# Shaping a minibinder for a lipocalin-like protein

The target is a lipocalin-like domain-containing protein from Actinomycetes, possibly just one domain of it. Its binding site spans strands, helices and loops, and mixes aromatic and aliphatic side chains with polar and charged ones.

Target sequence: MKGVPSMTITGHAAARNGREAREEVRRKLLGAWQLVSYTARSTEGEVIHPLGTTPYGLIVYTAEGYMSAQLGRGDRSPMRSARLEDAAADELTQAAAGYLAYGGPFEVVDPVTVEHHVTTSLFPNWIGRSQVRKVRFEGALLKLSVAAPTRLWGAERTAELTWSRLA

Starting binder, with 82 residues and four helices: MRELTREDFQRMAEDVAQAFIDAGGDAKKLEEALEKLAEEYAEELGEKGKENFILIAEFMQRNMQFQGMDAREFAEELRRRR

Computed backbone of the complex, before any changes:
């Protein structure tokens, strides 16, 4: 008895449920979100704040399939110059070093994972790369984390950004 | 005394990138290279030079982490984008 592909009703239902779960996550991501925190946590629980303890930011996901994100240190000072091209070199460095800005298409690839395909970025070296983020919803909060630990400030750390919905 | 110029910052950024490349993912080798460079900038440009060099190095390390790259992957990215 051969030649007919075997497809169980459980396997078909699981495939539909997986697609439905991805679509629900995508729908929940849509809109605008305000940055609450950016932490990097070691395996022993120590936490550092790569953009300080009062970061700010905005991330937007559109129904058309694009995202845009900007984040910055809360302690960035306004420049004294009225024109950016007149700013002192150290002012420019501090402004850029305390900020992240990027955007591009996004795709929910499974119920706990979103990919951001960066096509525009403050740091040009990100253009053409994909970011993989774990997605978790906790009540009204969105948590996006880097998929794997990386060594940062002397320890293996996992970065997590927490966002609250604006719209 | 002398003001840091755009050329000074460009050189600092290139030195940081080269330190990542030369270390090839070896964290101890990277740290030693960056510490040596920071002292050289302190001798040449004073404490302000050292401070800005460190700021640029920290910016690059944070970018590596935010992208989820390991140190070798990040070094290759810096080479491609120069």
């Amino acid at each position: 008895m051969k030649g007919v592909p075997s497809m169980t009703i459980t396997g078909h239902a699981a495939a539909r449920n997986g697609r439905e779960a991805r679509e629900e996550v995508r729908r929940k991501l849509l809109g605008a979100w305000q940055l609450v925190s950016y932490t990097a946590r070691s395996t022993e629980g120590e936490v550092i704040h790569p953009l300080g303890t009062t970061p700010y930011g905005l991330i937007v996901y559109t129904a058309e399939g694009y995202m845009s994100a900007q984040l910055g240190r809360g302690d960035r000072s306004p420049m004294r110059s009225a024109r950016l091209e007149d700013a002192a070199a150290d002012e420019l460095t501090q402004a850029a070093a305390g900020y992240l800005a990027y955007g591009g298409p996004f795709e929910v690839v499974d119920p706990v994972t979103v990919e951001h395909h960066v096509t525009t970025s403050l740091f040009p070296n990100w253009i053409g790369r994909s970011q993989v983020r774990k997605v978790r919803f906790e009540g009204a909060l969105l948590k996006l984390s880097v998929a794997a630990p990386t060594r940062l400030w002397g320890a293996e750390r996992t970065a997590e950004l927490t966002w609250s919905r604006l719209a | 005394m002398r003001e840091l110029t755009r050329e000074d910052f460009q050189r600092m950024a290139e030195d940081v990138a080269q330190a990542f490349i030369d270390a090839g993912g070896d964290a101890k080798k990277l740290e030693e290279a960056l510490e040596k460079l920071a002292e050289e900038y302190a001798e040449e440009l004073g404490e302000k030079g050292k401070e800005n060099f460190i700021l640029i190095a920290e910016f690059m390390q944070r970018n590596m982490q935010f992208q989820g790259m390991d140190a070798r992957e990040f070094a290759e990215e810096l080479r491609r984008r120069r």

Every structure and outcome here is computed from a modelled interface, not measured. Each mutant is made from the best binder so far, called the parent, and compared with it. Mutations are always in the binder.

## Helix 3, helix 4 and the loop between them

Binder Leu4 grazes target Ala89, while Gln65, on helix 3, hydrogen-bonds to target Tyr38 and rests against Leu152. Leu4Phe with Gln65Glu: keep or toss, binding-wise?

Prediction: Toss; computed binding worsens. No reliable bound arrangement emerges. A charge beside target Leu152 may be costly, but the two mutations cannot be judged separately.

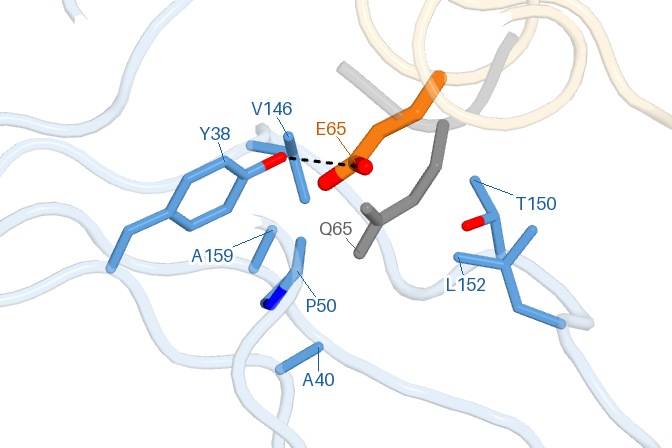
Gln65Glu near target Tyr38 and Leu152, with the old side chain gray, the new one orange and target residues blue. Only one of the repeated predictions is pictured each time, with dashes for its possible hydrogen bonds; the discussion ignores those that don't recur across predictions.

Binder Phe66 nestles among target Tyr38, Leu71, Leu100, Tyr102, Trp126 and Leu161, with a backbone hydrogen bond to Arg133. On helix 4, Glu77 forms a salt bridge with target Arg129. Assuming the Phe66Pro and Glu77Lys mutant were built, would it beat the parent at binding?

Prediction: Probably not; it would fall short. Its placement is uncertain. Proline may distort the helix and leave the hydrophobic pocket underfilled, while lysine could repel the arginine.

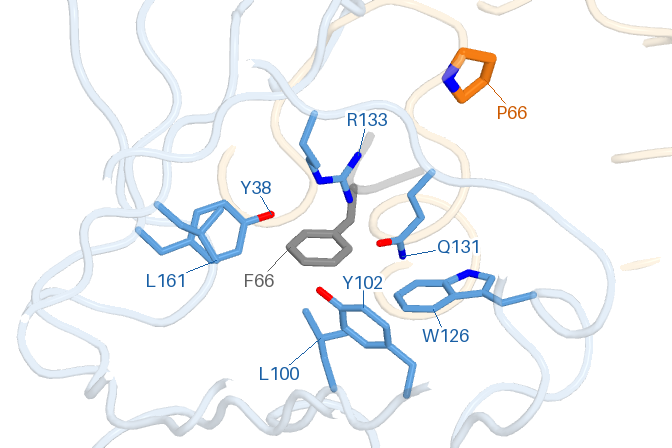
Phe66Pro, laid onto the parent's pose, among target Tyr38, Leu100, Trp126 and Arg133.

On helix 3, Lys48 pairs with target Asp90, and Asn63 touches target Phe123 and Trp126, hydrogen-bonding to the latter. Would Lys48Arg and Asn63Trp strengthen the binder's grip?

Prediction: No, the modelled grip weakens, with no dependable pose. Arginine preserves the charge, so crowding by the bulky tryptophan seems the likelier cause.

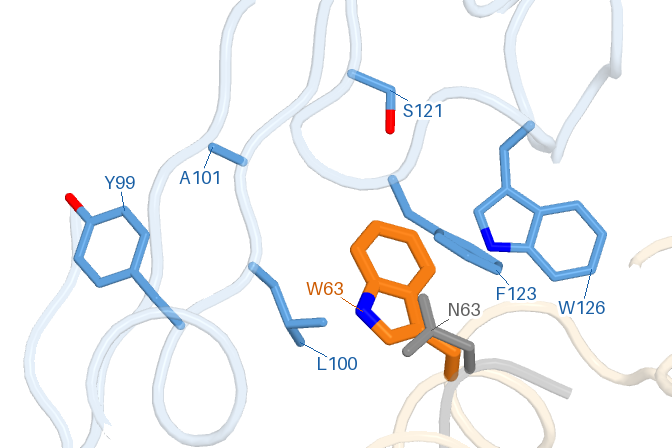
Asn63Trp beside target Leu100, Phe123 and Trp126.

On helix 4, Phe74 has no consistent target contact, and Leu78 only brushes target Asn125. Phe74Tyr with Leu78Asn: keep or toss?

Prediction: Toss; binding is expected to worsen. The complex is poorly defined, and the old contacts explain little. Added polarity might disturb the binder's own core.

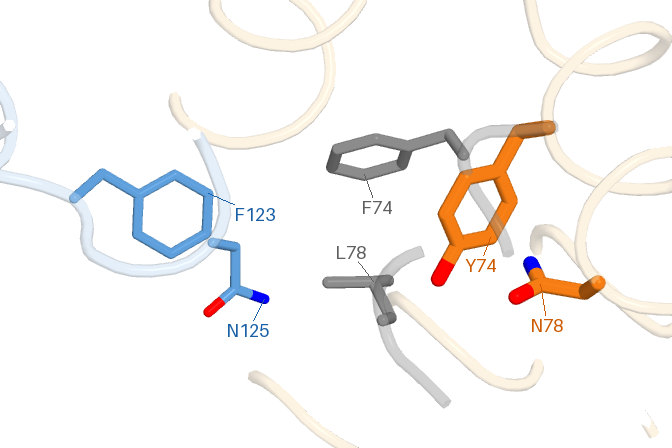
Phe74Tyr and Leu78Asn near target Phe123 and Asn125.

Binder Gly68, in the loop, skims target Val146 and Thr150, while Glu73 on helix 4 forms a salt bridge with target Arg129. If built, would a mutant with Gly68Asp and Glu73Gln outbind the parent?

Prediction: Probably not; it would bind less well. Its contacts cannot be trusted, but glutamine cannot form a salt bridge, and the loop may need glycine's flexibility.

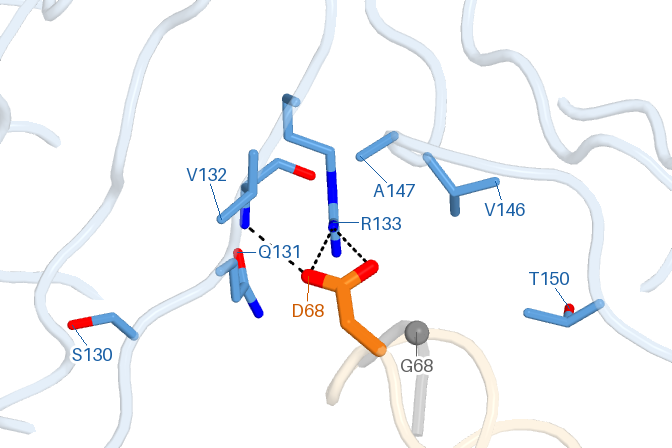
Gly68Asp near target Arg133, Val146 and Thr150.

Binder Phe9, on helix 1, lies against target Ala89, Asp90 and Thr93, and Phe59 on helix 3 meets target Ala97 and Phe123. Binder Gln65 bonds to target Tyr38, while Arg80 on helix 4 sits near the like-charged target Arg129. Would Phe9Tyr, Phe59Val, Gln65Arg and Arg80Met tighten the grip?

Prediction: No, the predicted grip loosens, and no clear binding mode appears. Any relief from charge repulsion may be outweighed by poorer packing along helix 3.

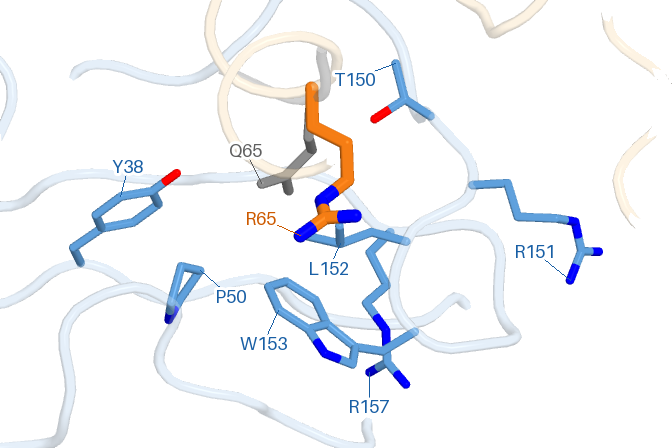
Gln65Arg, laid onto the parent's pose, near target Tyr38, Leu152 and Arg157.

Binder Asn52, on helix 3, lightly touches target Asp90 and Thr93. Binder Gln65 and Phe66 both meet target Tyr38, and Gly68 skims target Val146. Asn52Thr, Gln65Glu, Phe66Asp and Gly68Ile: keep or toss?

Prediction: Toss; modelled binding worsens. The pose is unresolved. Burying carboxylates in and beside a hydrophobic pocket is plausibly expensive, since they must shed their water.

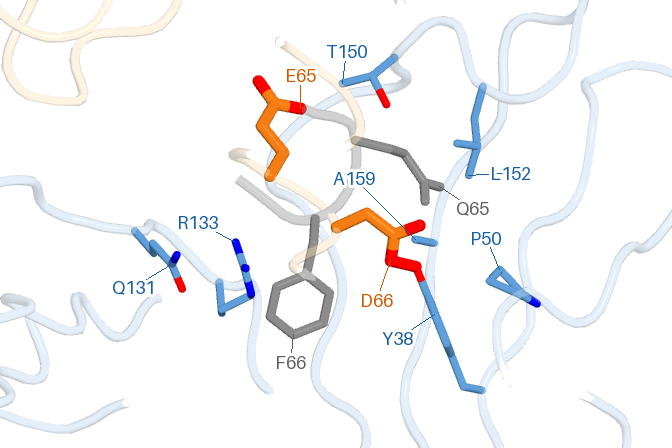
Phe66Asp and Gln65Glu near target Tyr38, Arg133 and Leu152.

## The pocket's rim and flanks

Binder Arg6, on helix 1, just reaches target Ala89 and Leu92, and Gln65 contacts target Tyr38 and Leu152. Assuming the Arg6Phe and Gln65Leu mutant were built, would it beat the parent at binding?

Prediction: Most likely, yes, and it becomes the parent. Phe6 settles against target Ala89 and Leu92, and Leu65 against target Leu152, Arg157 and Ala159. Binder Gln61 gains a hydrogen bond to target Trp153, although the bonds to target Tyr38 and Trp126 go. Better nonpolar packing at either mutated site may repay those losses.

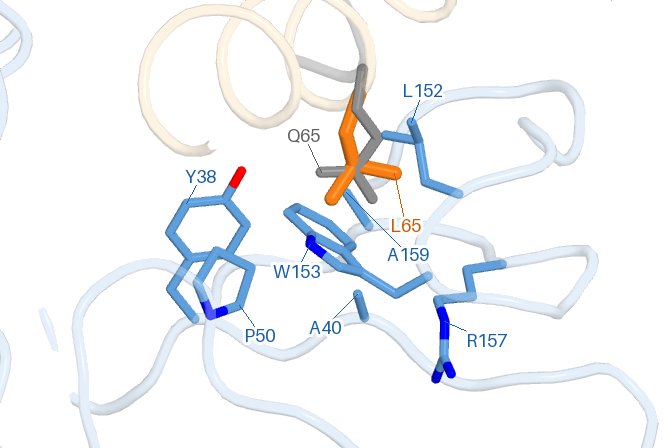
Gln65Leu among target Tyr38, Leu152, Arg157 and Ala159.

Along helix 3, Asn52 brushes target Asp90 and Gln94, Leu55 and Phe59 both lean on target Ala97, and Gln61 bonds to target Trp153. Would Asn52Gln, Leu55Phe, Phe59Leu and Gln61Trp strengthen the grip?

Prediction: No, the computed grip is far weaker. The binder cannot be placed reliably. Larger rings may crowd the interface, and the glutamine's hydrogen bond may be missed.

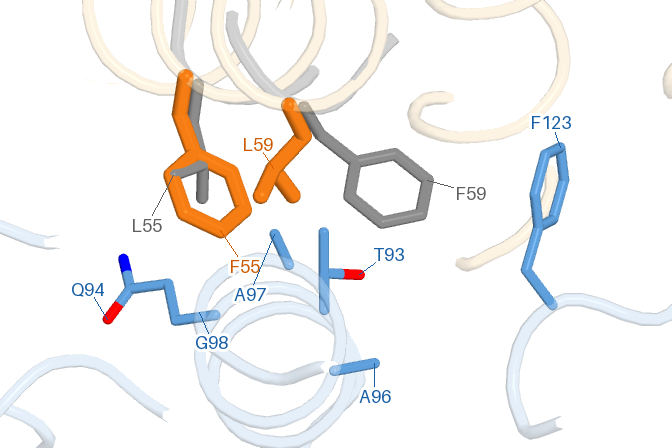
Leu55Phe and Phe59Leu, laid onto the parent's pose, beside target Gln94, Ala97 and Phe123.

On helix 4, Glu77 pairs with target Arg129, and Arg81 rests on target Asn125. Glu77Asp with Arg81Tyr: keep or toss?

Prediction: Keep; predicted binding improves, so both carry forward. Each new side chain retains its predecessor's partner. Elsewhere, binder Glu31 gains a hydrogen bond to the backbone of target Trp153, and binder Phe59 regains contact with target Phe123. A small shift in seating may be responsible, since the local contacts do not explain the gain.

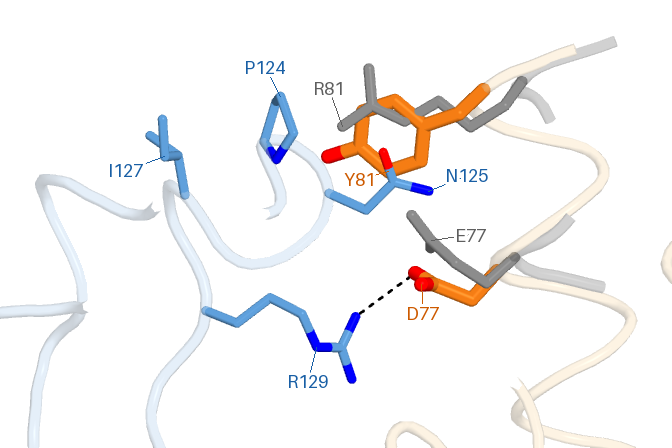
Glu77Asp and Arg81Tyr beside target Asn125 and Arg129.

## The central pocket and helix 2

Binder Lys28, on helix 2, has no lasting target contact, while Leu55 covers target Thr93, Gln94 and Ala97. Binder Phe66 fills the pocket, and Tyr81 meets target Asn125. If built, would a mutant with Lys28Glu, Leu55Ala, Phe66Met and Tyr81Arg outbind the parent?

Prediction: Most likely, yes. It becomes the parent, with position 81 back to arginine. Met66 keeps target Tyr38, Leu100, Tyr102 and Leu161 as neighbours, along with the backbone bond to Arg133. Glu28 grazes target Arg151, Ala55 scarcely reaches target Ala97, and binder Ile56 now meets target Thr93. Flexible methionine, a smaller residue at 55 or charge attraction could each contribute.

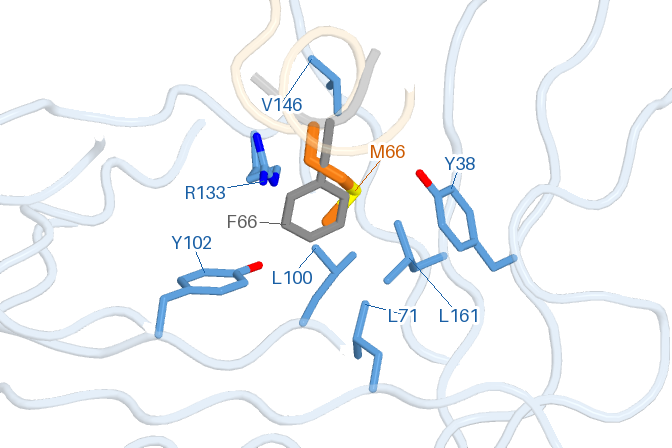
Phe66Met among target Tyr38, Leu100, Tyr102 and Leu161.

Binder Glu28 grazes target Arg151, Gln61 bonds to target Trp153, and Gln67 leans on target Trp126. Binder Arg62, also on helix 3, hydrogen-bonds to the backbone of target Pro50 and Ala97. Would Glu28Arg, Gln61Val, Arg62Leu and Gln67Asn strengthen the grip?

Prediction: No, the modelled grip weakens greatly. Val61 touches target Leu152, and Leu62 meets target Tyr38, Leu51 and Leu100, but neither side chain can hydrogen-bond. Asn67 stays on target Trp126, and Arg28 finds no steady partner. The new packing probably cannot replace the lost polar anchors.

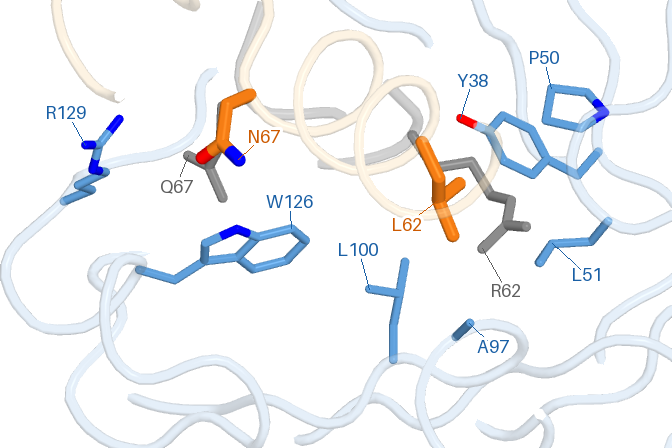
Arg62Leu and Gln67Asn near target Pro50, Leu51, Ala97 and Trp126.

Binder Asn63 touches target Phe123 and hydrogen-bonds to target Trp126, which binder Gln67 also contacts. Asn63Met with Gln67Ser: keep or toss?

Prediction: Keep; computed binding improves, making this the parent. Met63 gives up the hydrogen bond but reaches target Leu100 as well as both rings. Ser67 only skims target Trp126, Ser130 and Gln131. A slender, flexible nonpolar chain may suit position 63 better than polar asparagine or bulky tryptophan, though serine could share the credit.

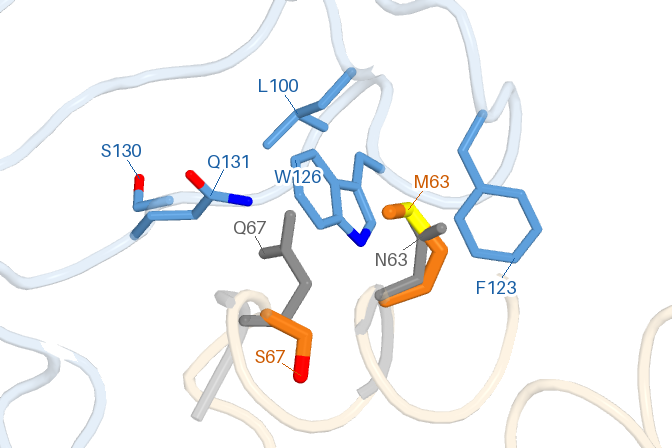
Asn63Met and Gln67Ser beside target Leu100, Phe123 and Trp126.

On helix 2, Glu31 hydrogen-bonds to the backbone of target Trp153 and Gly154, while binder Ser67 skims target Trp126. Assuming the Glu31Trp and Ser67Leu mutant were built, would it beat the parent at binding?

Prediction: Probably not; it would fall far short. No trustworthy pose is found. Tryptophan cannot accept hydrogen bonds as glutamate does, which may release the target's loop, and leucine may fit poorly at 67.

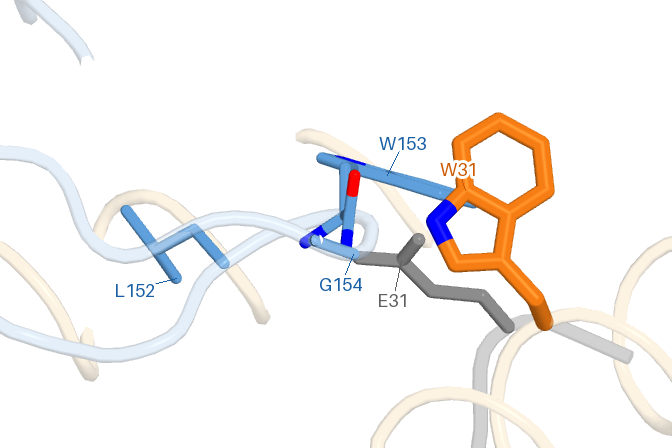
Glu31Trp beside target Leu152, Trp153 and Gly154.

## Helix 1 and the edges of the site

Binder Phe9 lies against target Ala89, Asp90 and Thr93, while Ala71 on helix 4 has no regular target contact. Would Phe9Ile and Ala71Pro strengthen the grip?

Prediction: Yes, predicted binding strengthens, and both carry forward. Ile9 retains target Ala89 and Thr93, Pro71 brushes target Thr150, and binder Glu73 regains its salt bridge with target Arg129. Isoleucine may fit its patch more neatly, or proline may steady the start of helix 4.

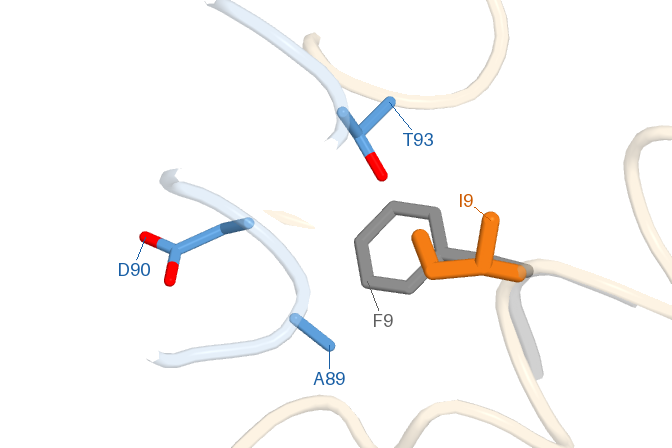
Phe9Ile beside target Ala89, Asp90 and Thr93.

Binder Leu4 grazes target Ala89 and Asp90, and Leu65 rests on target Trp153 and Ala159. Leu4Tyr with Leu65Ala: keep or toss?

Prediction: Toss; modelled binding worsens. Tyr4 lies against target Ala89 and Asp90 and hydrogen-bonds to target Thr93, which binder Ile9 no longer covers. Ala65 meets target Leu152 instead of its former partners. Losing leucine's bulk at the rim may cost more than tyrosine adds.

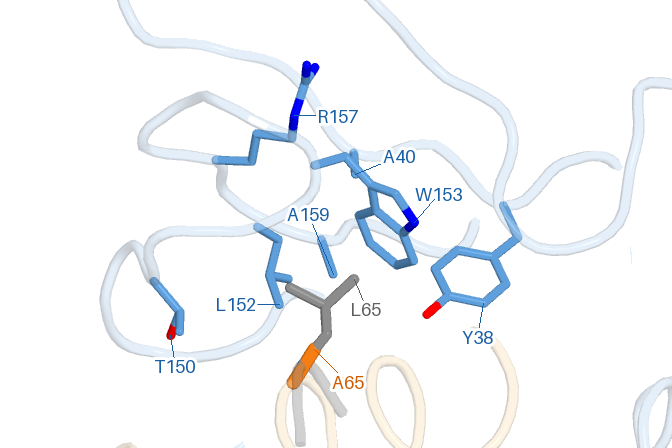
Leu65Ala near target Leu152, Trp153 and Ala159.

## The whole interface

The best design is the mutant that adds Phe9Ile and Ala71Pro, and it is predicted to bind far better than the start. It also carries Arg6Phe, Lys28Glu, Leu55Ala, Asn63Met, Gln65Leu, Phe66Met, Gln67Ser and Glu77Asp.

Final sequence: MRELTFEDIQRMAEDVAQAFIDAGGDAEKLEEALEKLAEEYAEELGEKGKENFIAIAEFMQRMMLMSGMDPREFAEDLRRRR

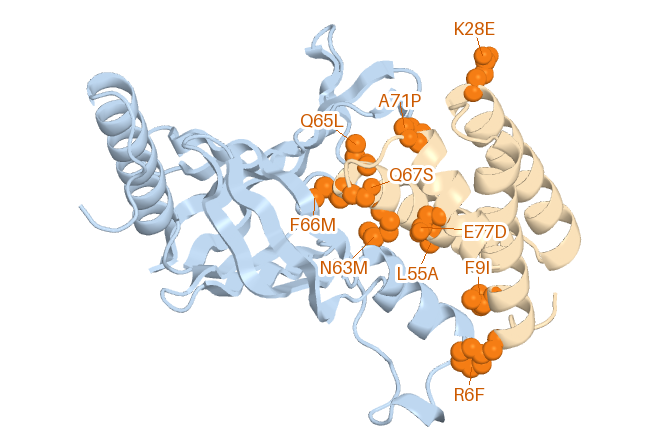
The final complex, with the target pale blue, the binder pale orange and side chains that differ from the start as orange spheres.

Because mutations always come in groups here, preferences at single positions are inferences. The predictions favor a nonpolar face on binder helix 3: Phe59 and Met60 against target Phe123, Met63 beside target Leu100 and Trp126, Leu65 at the rim and Met66 in the pocket. On helix 1, they favor hydrophobic residues at 6 and 9, facing target Ala89, Leu92 and Thr93.

Around that face, they favor polar anchors: binder Glu31 and Gln61 for target Trp153, Arg62 for the target's backbone, Lys48 for target Asp90, and acidic residues on helix 4 near target Arg129. They disfavor combinations that put charge at binder positions 65 or 66, alanine at 65, proline at 66 or tryptophan at 63. Among the largest predicted losses are mutants that trade the hydrogen-bonding side chains at 31, 61 or 62 for hydrophobic ones.